Scientist: How does a small helical binder cover a surface where greasy leucines and isoleucines lie right beside charged lysines and glutamates? That is the problem posed by this site on the flagellar protein FlbT from Rhodospirillales.

The target sequence, possibly one domain of the protein, is MPLKFTLRPGEKVIVNGAVIGRGEEPGSFYLFNKANFLRGREVMKEEKADTIEKKLYLIIQLIYLFPEDAPGNLEKFEIILAETMRHRPDSLTELTEVARLVHSGDYYRALKATAKLF

The starting design, an 80-residue minibinder, is SKKEIEAVTLKAFIDVLLITKAFISADIHDVRVQMKRNGNKNDPKLSKRLKKLIKEKKKTQKKIKSKDKEYKKVEKEIEQ

In silico complex, binder last:
Amino acid sequence: MPLKFTLRPGEKVIVNGAVIGRGEEPGSFYLFNKANFLRGREVMKEEKADTIEKKLYLIIQLIYLFPEDAPGNLEKFEIILAETMRHRPDSLTELTEVARLVHSGDYYRALKATAKLF
Amino acid sequence: SKKEIEAVTLKAFIDVLLITKAFISADIHDVRVQMKRNGNKNDPKLSKRLKKLIKEKKKTQKKIKSKDKEYKKVEKEIEQ
């Protein structure tokens, strides 16, 4: 089934790295093909990423949004993941699940799982 | 290593700042459309909003340039 979404005034989404904002006319949108979709409010900004787990979110976000760069960003993910596990040994179960989701290509669920560590 | 984490972080920050700049550009567009729809009426709230957004865009671009310089320095240090 296609993904249906609406945008409130000023709201943005990112689809495969492209920023889409609302036009002057209200309406619904459909995504008829699989796409790497993220709402603007879900985007981690540079200024907010002040902990290692938020930096982990950033790298997963880039893998998701820019699939052409994914091999290089996956290498970066491994570096940041290892550091996050050292910093948060009490969260190894959760971080192992994040890694499983990333390695299986389920980047959106990996973002959600990472956000629970904030 | 510490230098590798720093390089990864800087590169990730640059890429996210490019997204931030695109968001600000979209907000500037929205404000300009609203100002055009108001015609000849001066709206101080829209004018203040536009000035703030332009300032934020300039700051974001300066951050990108600064982090790119820092990234290149750290990469050069790793290559040694």
């Amino acid at each position: 089934m296609p993904l249906k979404f609406t945008l409130r005034p000023g709201e943005k989404v990112i689809v495969n790295g492209a920023v889409i904002g609302r036009g002057e006319e209200p309406g619904s949108f459909y995504l008829f093909n699989k796409a790497n979709f993220l709402r603007g409010r879900e985007v981690m900004k540079e200024e907010k990423a002040d902990t290692i787990e938020k930096k982990l979110y950033l790298i997963i976000q880039l893998i998701y949004l820019f699939p052409e760069d994914a091999p290089g960003n996956l290498e970066k993910f491994e570096i940041i993941l290892a550091e996050t596990m050292r910093h948060r040994p009490d969260s190894l179960t959760e971080l192992t699940e994040v890694a499983r989701l990333v390695h299986s290509g389920d980047y959106y669920r990996a973002l959600k799982a990472t956000a629970k560590l904030f | 290593s510490k230098k590798e984490i720093e390089a990864v972080t800087l590169k990730a920050f640059i890429d996210v700042l490019l997204i931030t700049k695109a968001f600000i550009s979209a907000d500037i567009h929205d404000v300009r459309v609203q100002m055009k729809r108001n015609g000849n009426k001066n709206d101080p709230k829209l004018s203040k909003r536009l000035k703030k957004l332009i300032k934020e865009k300039k700051k974001t671009q300066k951050k990108i340039k600064s982090k790119d310089k820092e990234y290149k320095k750290v990469e050069k240090e790793i290559e040694q």

Colleague: Its first helix makes most of the contacts, reaching from the target's helical Ile80 and Glu83, past Leu58 and Leu62, to the strand residues Ile14 and Val19. Its second helix adds salt bridges to the target's Glu46 and Glu47. All structures and outcomes here are computed, not measured, with each effect drawn from comparing predicted interfaces.

Scientist: What happens with Phe13Asp+Ala26Ile, both in the binder's first helix?

Colleague: The pair is predicted to be neutral, so the starting design stays. The binder's Phe13 rests against the target's Glu46 and Leu58. Aspartate gives up Leu58 and puts a like charge near Glu46, but forms a salt bridge with the target's Lys55. Meanwhile the binder's Ile26 reaches the target's Lys12 and Gly21, where alanine only grazes Lys12. Gains and losses may cancel, though neither edit can be judged alone.

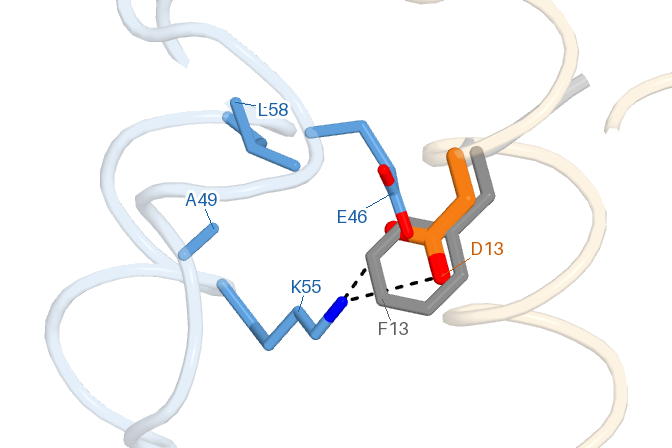
Phe13Asp beside the target's Glu46, Lys55 and Leu58, with the old side chain gray, the new one orange and target residues blue. Throughout, dashed lines are the polar contacts of just the one model drawn; the text counts only contacts that most of the models share.

Scientist: And Val8Asn+Lys11Ala, near the start of that helix?

Colleague: That is predicted to be strongly deleterious. The binder's Val8 normally lies against the target's Lys76 and Ile80, and its Lys11 also leans on Lys76. The variant has no reliable placement on the target. A polar amide facing isoleucine and a shortened neighbor could both weaken this patch, but their shares are unknown.

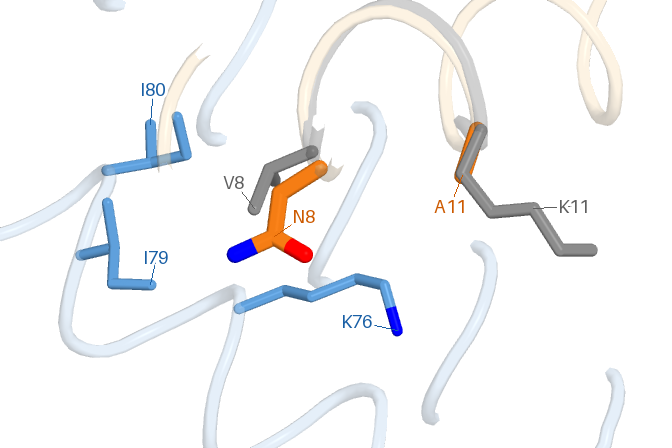
Val8Asn+Lys11Ala laid onto the earlier design's pose, near the target's Lys76, Ile79 and Ile80.

Scientist: What about Phe13Tyr?

Colleague: It is predicted to be deleterious by a wide margin. Tyrosine keeps the target's Glu46 but loses Leu58. The binder's Ile5 and Val8 also leave their original partners, while its Lys11 pairs with the target's Asp69. The added hydroxyl may fit poorly and shift the helix. Polarity alone seems an unlikely cause, since the design carrying aspartate here holds its ground.

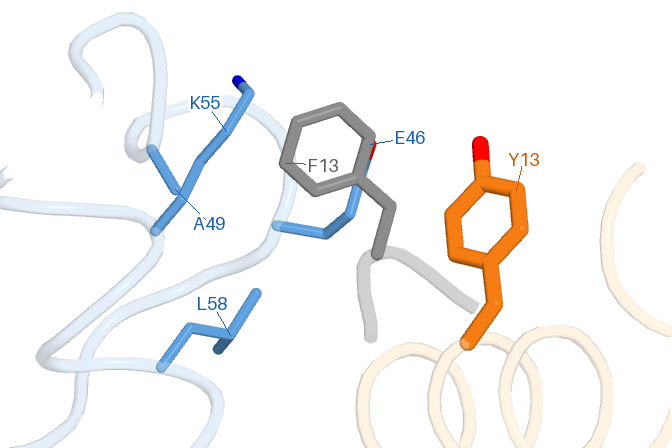
Phe13Tyr with the target's Glu46, Ala49, Lys55 and Leu58.

Scientist: How does Leu17Glu fare, one turn further along?

Colleague: The prediction is strongly deleterious. The binder's Leu17 sits against the target's Glu46, and with glutamate there the complex has no dependable arrangement. Repulsion between two neighboring carboxylates is a plausible reason.

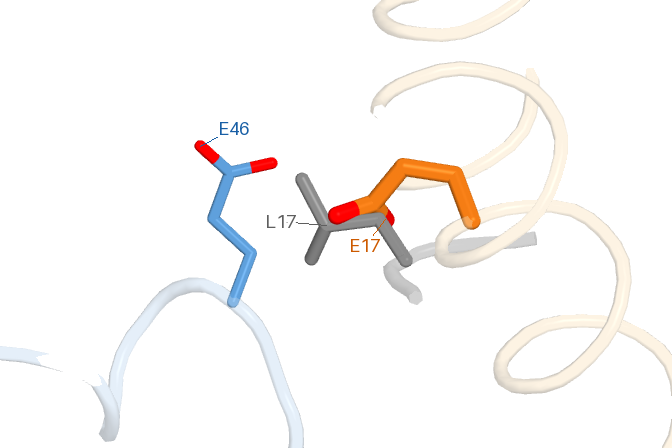
Leu17Glu beside the target's Glu46.

Scientist: What does Phe23Met do?

Colleague: It is predicted to be neutral and is not carried forward. The binder's Phe23 spreads over the target's Lys12, Ile14, Val19 and Gly40, on and around the strands. Methionine retains only Lys12 and Val19, but its long, flexible, nonpolar chain apparently covers enough to stand in for the ring.

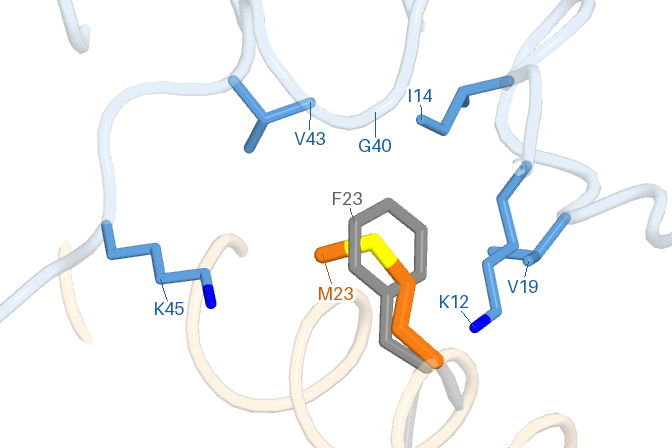
Phe23Met among the target's Lys12, Ile14, Val19 and Gly40.

Scientist: And Phe23Ile?

Colleague: This one is predicted to be deleterious. Of the ring's target partners, isoleucine keeps just Val19, although the binder's Ala26 now meets the target's Lys12. Being greasy seems insufficient here: a shorter side chain that branches near the backbone probably lacks the reach of phenylalanine or methionine.

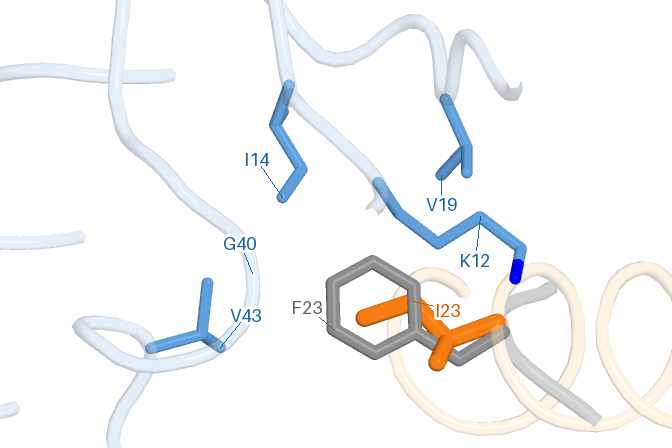
Phe23Ile with the target's Lys12, Ile14, Val19 and Gly40.

Scientist: What comes of Asp15Trp, in the middle of the contact?

Colleague: A deleterious effect is predicted. The binder's Asp15 touches the target's Leu62, and tryptophan touches both Leu62 and Phe66. Elsewhere the binder's Ile5 picks up the target's Ile79, while its Lys11 loses Lys76. The bulky ring may disturb its neighbors, but the contacts don't clearly explain the result.

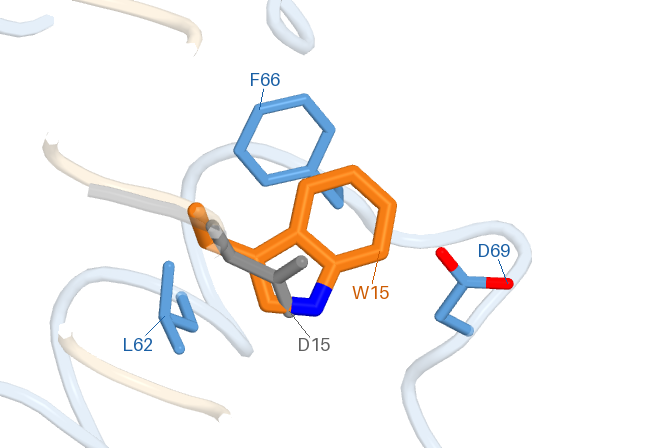
Asp15Trp near the target's Leu62, Phe66 and Asp69.

Scientist: How about Ile5Val+Leu17Asn?

Colleague: Together they are predicted to be beneficial, and this becomes the best design so far. The binder's Val5 still touches the target's Glu83, as isoleucine does. Its Asn17 replaces leucine's simple contact with a hydrogen bond to the target's Glu46, and its Ala26 settles against Lys12. An uncharged amide can donate a hydrogen bond to a carboxylate, whereas glutamate would repel it. That is an appealing explanation, but neither edit appears alone, so the credit belongs to the pair.

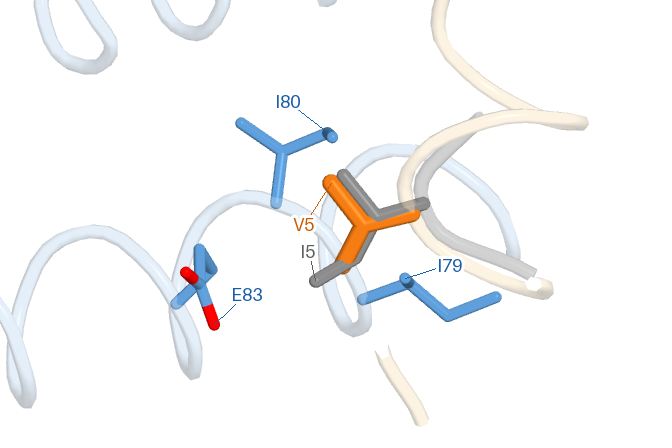
Ile5Val with the target's Ile79, Ile80 and Glu83.

Scientist: On that new background, what does Phe23His do?

Colleague: It is predicted to be severely deleterious. Histidine keeps the target's Lys12 and loses Ile14, Val19 and Gly40. Its smaller, polar ring is probably a poor match for those hydrophobic strand residues. With the methionine and isoleucine results, this suggests that the position needs both reach and nonpolar character.

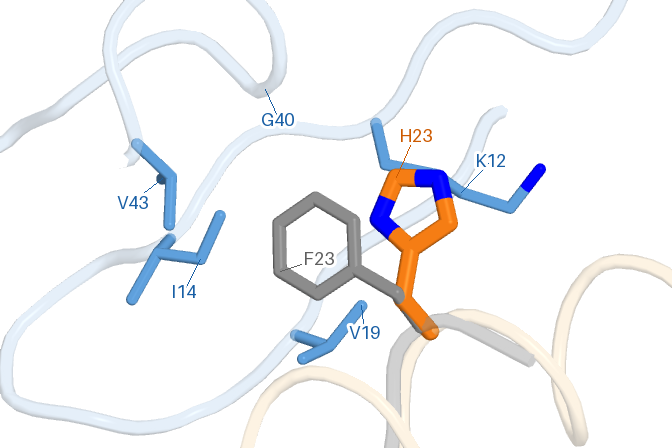
Phe23His beside the target's Lys12, Ile14, Val19 and Gly40.

Scientist: And Ala26Val?

Colleague: The edit is predicted to be neutral, so alanine stays. Valine keeps the contact with the target's Lys12 and adds Gly21. The binder's Phe23 also gains the target's Lys45, but its Asp30 loses a salt bridge to Lys12. A little more packing may be offset by that lost charge pair.

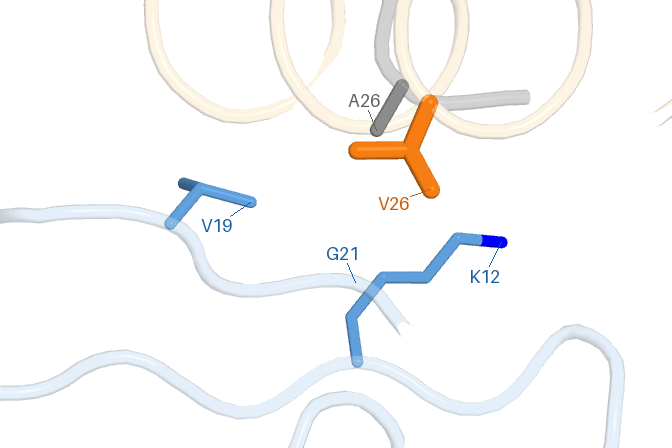
Ala26Val near the target's Lys12, Val19 and Gly21.

Scientist: What is the outcome of Phe13Lys+Ile19Trp?

Colleague: They are predicted to be highly deleterious, with no trustworthy binding geometry. In the best design so far, the binder's Phe13 meets the target's Glu46 and Leu58, and its Ile19 meets Ile14 and Phe66. Lysine would bring positive charge near the target's Lys55, and tryptophan might crowd the space that isoleucine occupies. Either or both could be responsible.

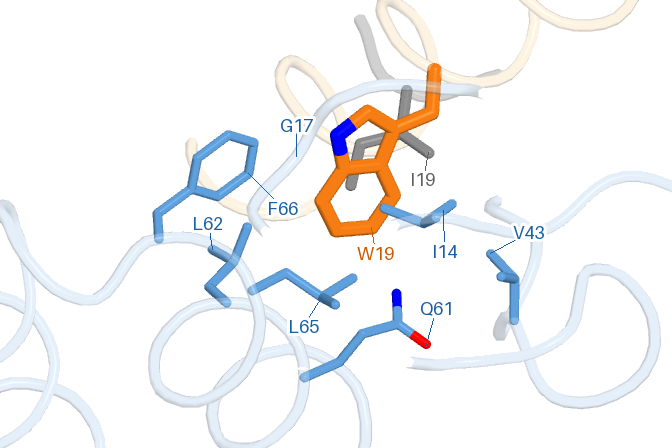
Ile19Trp with the target's Ile14, Leu62, Leu65 and Phe66.

Scientist: What about Phe13Tyr+Lys63Phe, which edits both helices?

Colleague: This combination is also predicted to be strongly deleterious. The binder's Phe13 normally touches the target's Glu46 and Leu58, and its Lys63 forms a salt bridge with Glu47, which phenylalanine cannot do. The variant's position is too uncertain for new contacts to be read. Tyrosine alone is already very costly in the starting design, so this says little about Lys63.

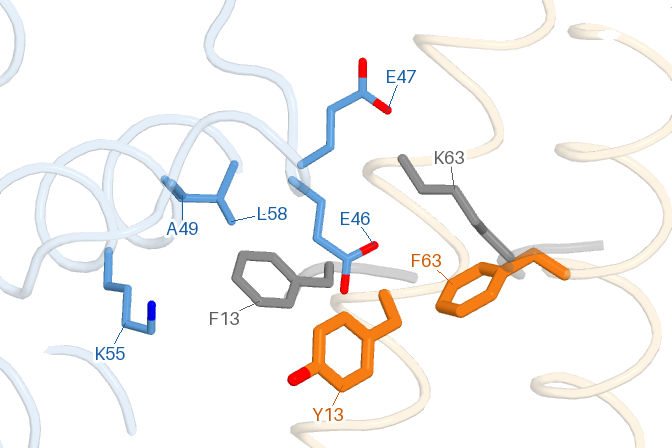
Phe13Tyr+Lys63Phe with the target's Glu46, Glu47, Lys55 and Leu58.

Scientist: How does Ser47Lys, in the binder's second helix, turn out?

Colleague: It is predicted to be neutral and is left behind. Neither serine nor lysine makes a consistent contact with the target, so the extra charge presumably has nothing to act on.

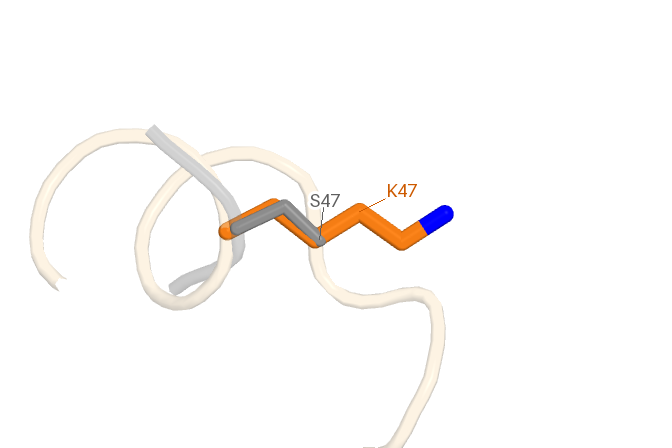
Ser47Lys, with no target residue close enough to be drawn.

Scientist: And Arg37Lys, toward the far end of the first helix?

Colleague: Again the prediction is neutral, and arginine stays. The binder's Arg37 has no stable partner in this design, while lysine touches the target's loop residue Glu24. The charge is unchanged, and one contact at the rim seems to count for little.

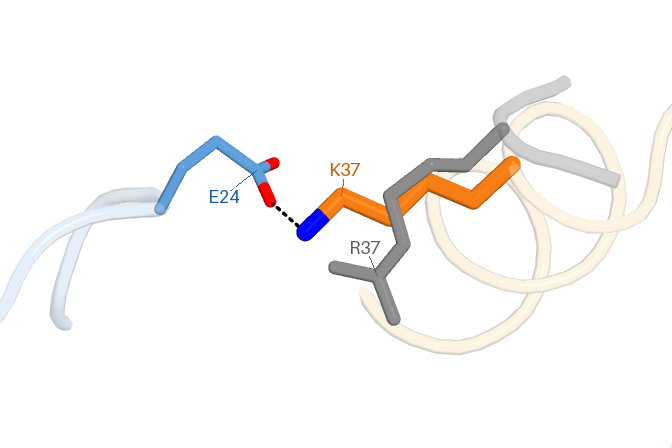
Arg37Lys beside the target's Glu24.

Scientist: What happens with Ala12Ile?

Colleague: It is predicted to be beneficial, and it joins Ile5Val+Leu17Asn in the best design so far. The binder's Ala12 only brushes the target's Ile59 and Leu62. Isoleucine packs against both and also reaches Leu58 and Ile80. Nearby, the binder's Phe13 gains the target's Lys55, and its Thr20 gains Lys45. The likely reason is that alanine leaves a hydrophobic hollow between the target's helices underfilled, and isoleucine buries that surface. As a lone edit, it can take the credit.

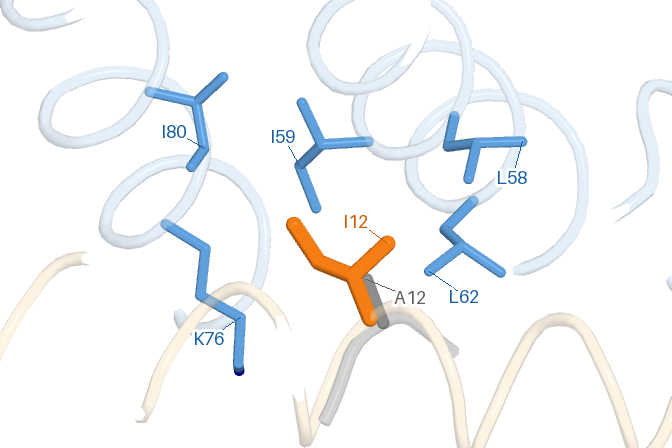
Ala12Ile among the target's Leu58, Ile59, Leu62 and Ile80.

Scientist: From there, what does Glu4Val do?

Colleague: A neutral result is predicted, so glutamate remains. The binder's Glu4 scarcely reaches the target's Ile79, while valine packs against it. At the tip of the helix, this contact probably buries too little to matter.

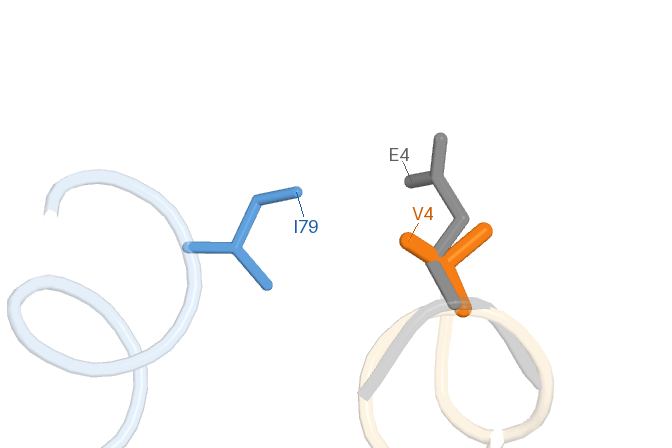
Glu4Val next to the target's Ile79.

Scientist: And Arg37Lys on this background?

Colleague: It is predicted to be neutral here too, and is not kept. The binder's Arg37 now both lies against the target's Glu24 and forms a salt bridge with it. Lysine keeps the bridge without the packing, and the binder's Lys63 gains a bridge to the target's Glu47. Either positive side chain appears adequate.

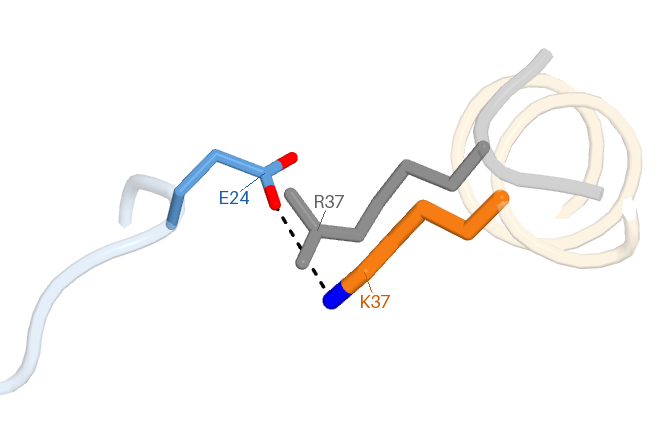
Arg37Lys with the target's Glu24.

Scientist: Which design is best overall?

Colleague: The one carrying Ile5Val+Ala12Ile+Leu17Asn. It is predicted to be far better than the start, with a confidently modelled interface.

Its sequence is SKKEVEAVTLKIFIDVNLITKAFISADIHDVRVQMKRNGNKNDPKLSKRLKKLIKEKKKTQKKIKSKDKEYKKVEKEIEQ

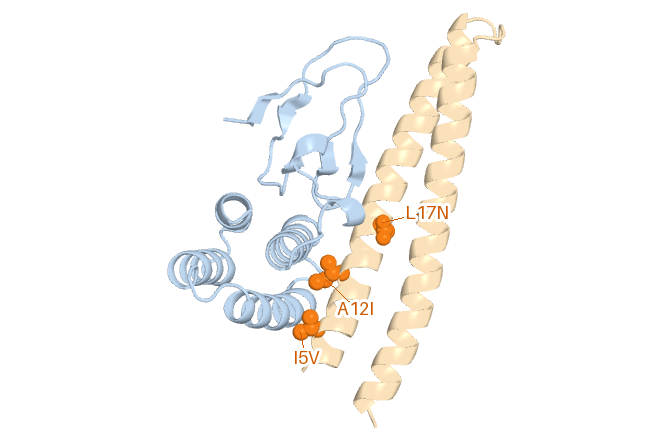
The whole final complex, with the target pale blue, the binder pale orange and the side chains that differ from the start as orange spheres.

Scientist: So what does this target want from a binder?

Colleague: The predictions favor a helix that fills its hydrophobic patches with well-fitted side chains. The clearest case is the binder's Ile12, against the target's Leu58, Ile59, Leu62 and Ile80. Binder position 23 needs a nonpolar side chain with reach, phenylalanine or methionine, over the target's Val19 and Lys12. The binder's Val8, Lys11 and Ile19 look worth keeping, although they change only in paired edits. Phenylalanine suits position 13, where aspartate is also tolerated alongside Ala26Ile.

Facing the target's Glu46, the predictions favor the uncharged hydrogen-bond donor Asn17, at least together with Val5. Salt bridges line the edges, from the binder's Asp27 and Asp30 to the target's Lys12, from Arg37 to Glu24, and from Lys67 to Glu46. The edits at binder positions 4, 26, 37 and 47 offer little. What the predictions argue against in the binder is tyrosine at 13, tryptophan at 15, glutamate at 17, and isoleucine or histidine at 23.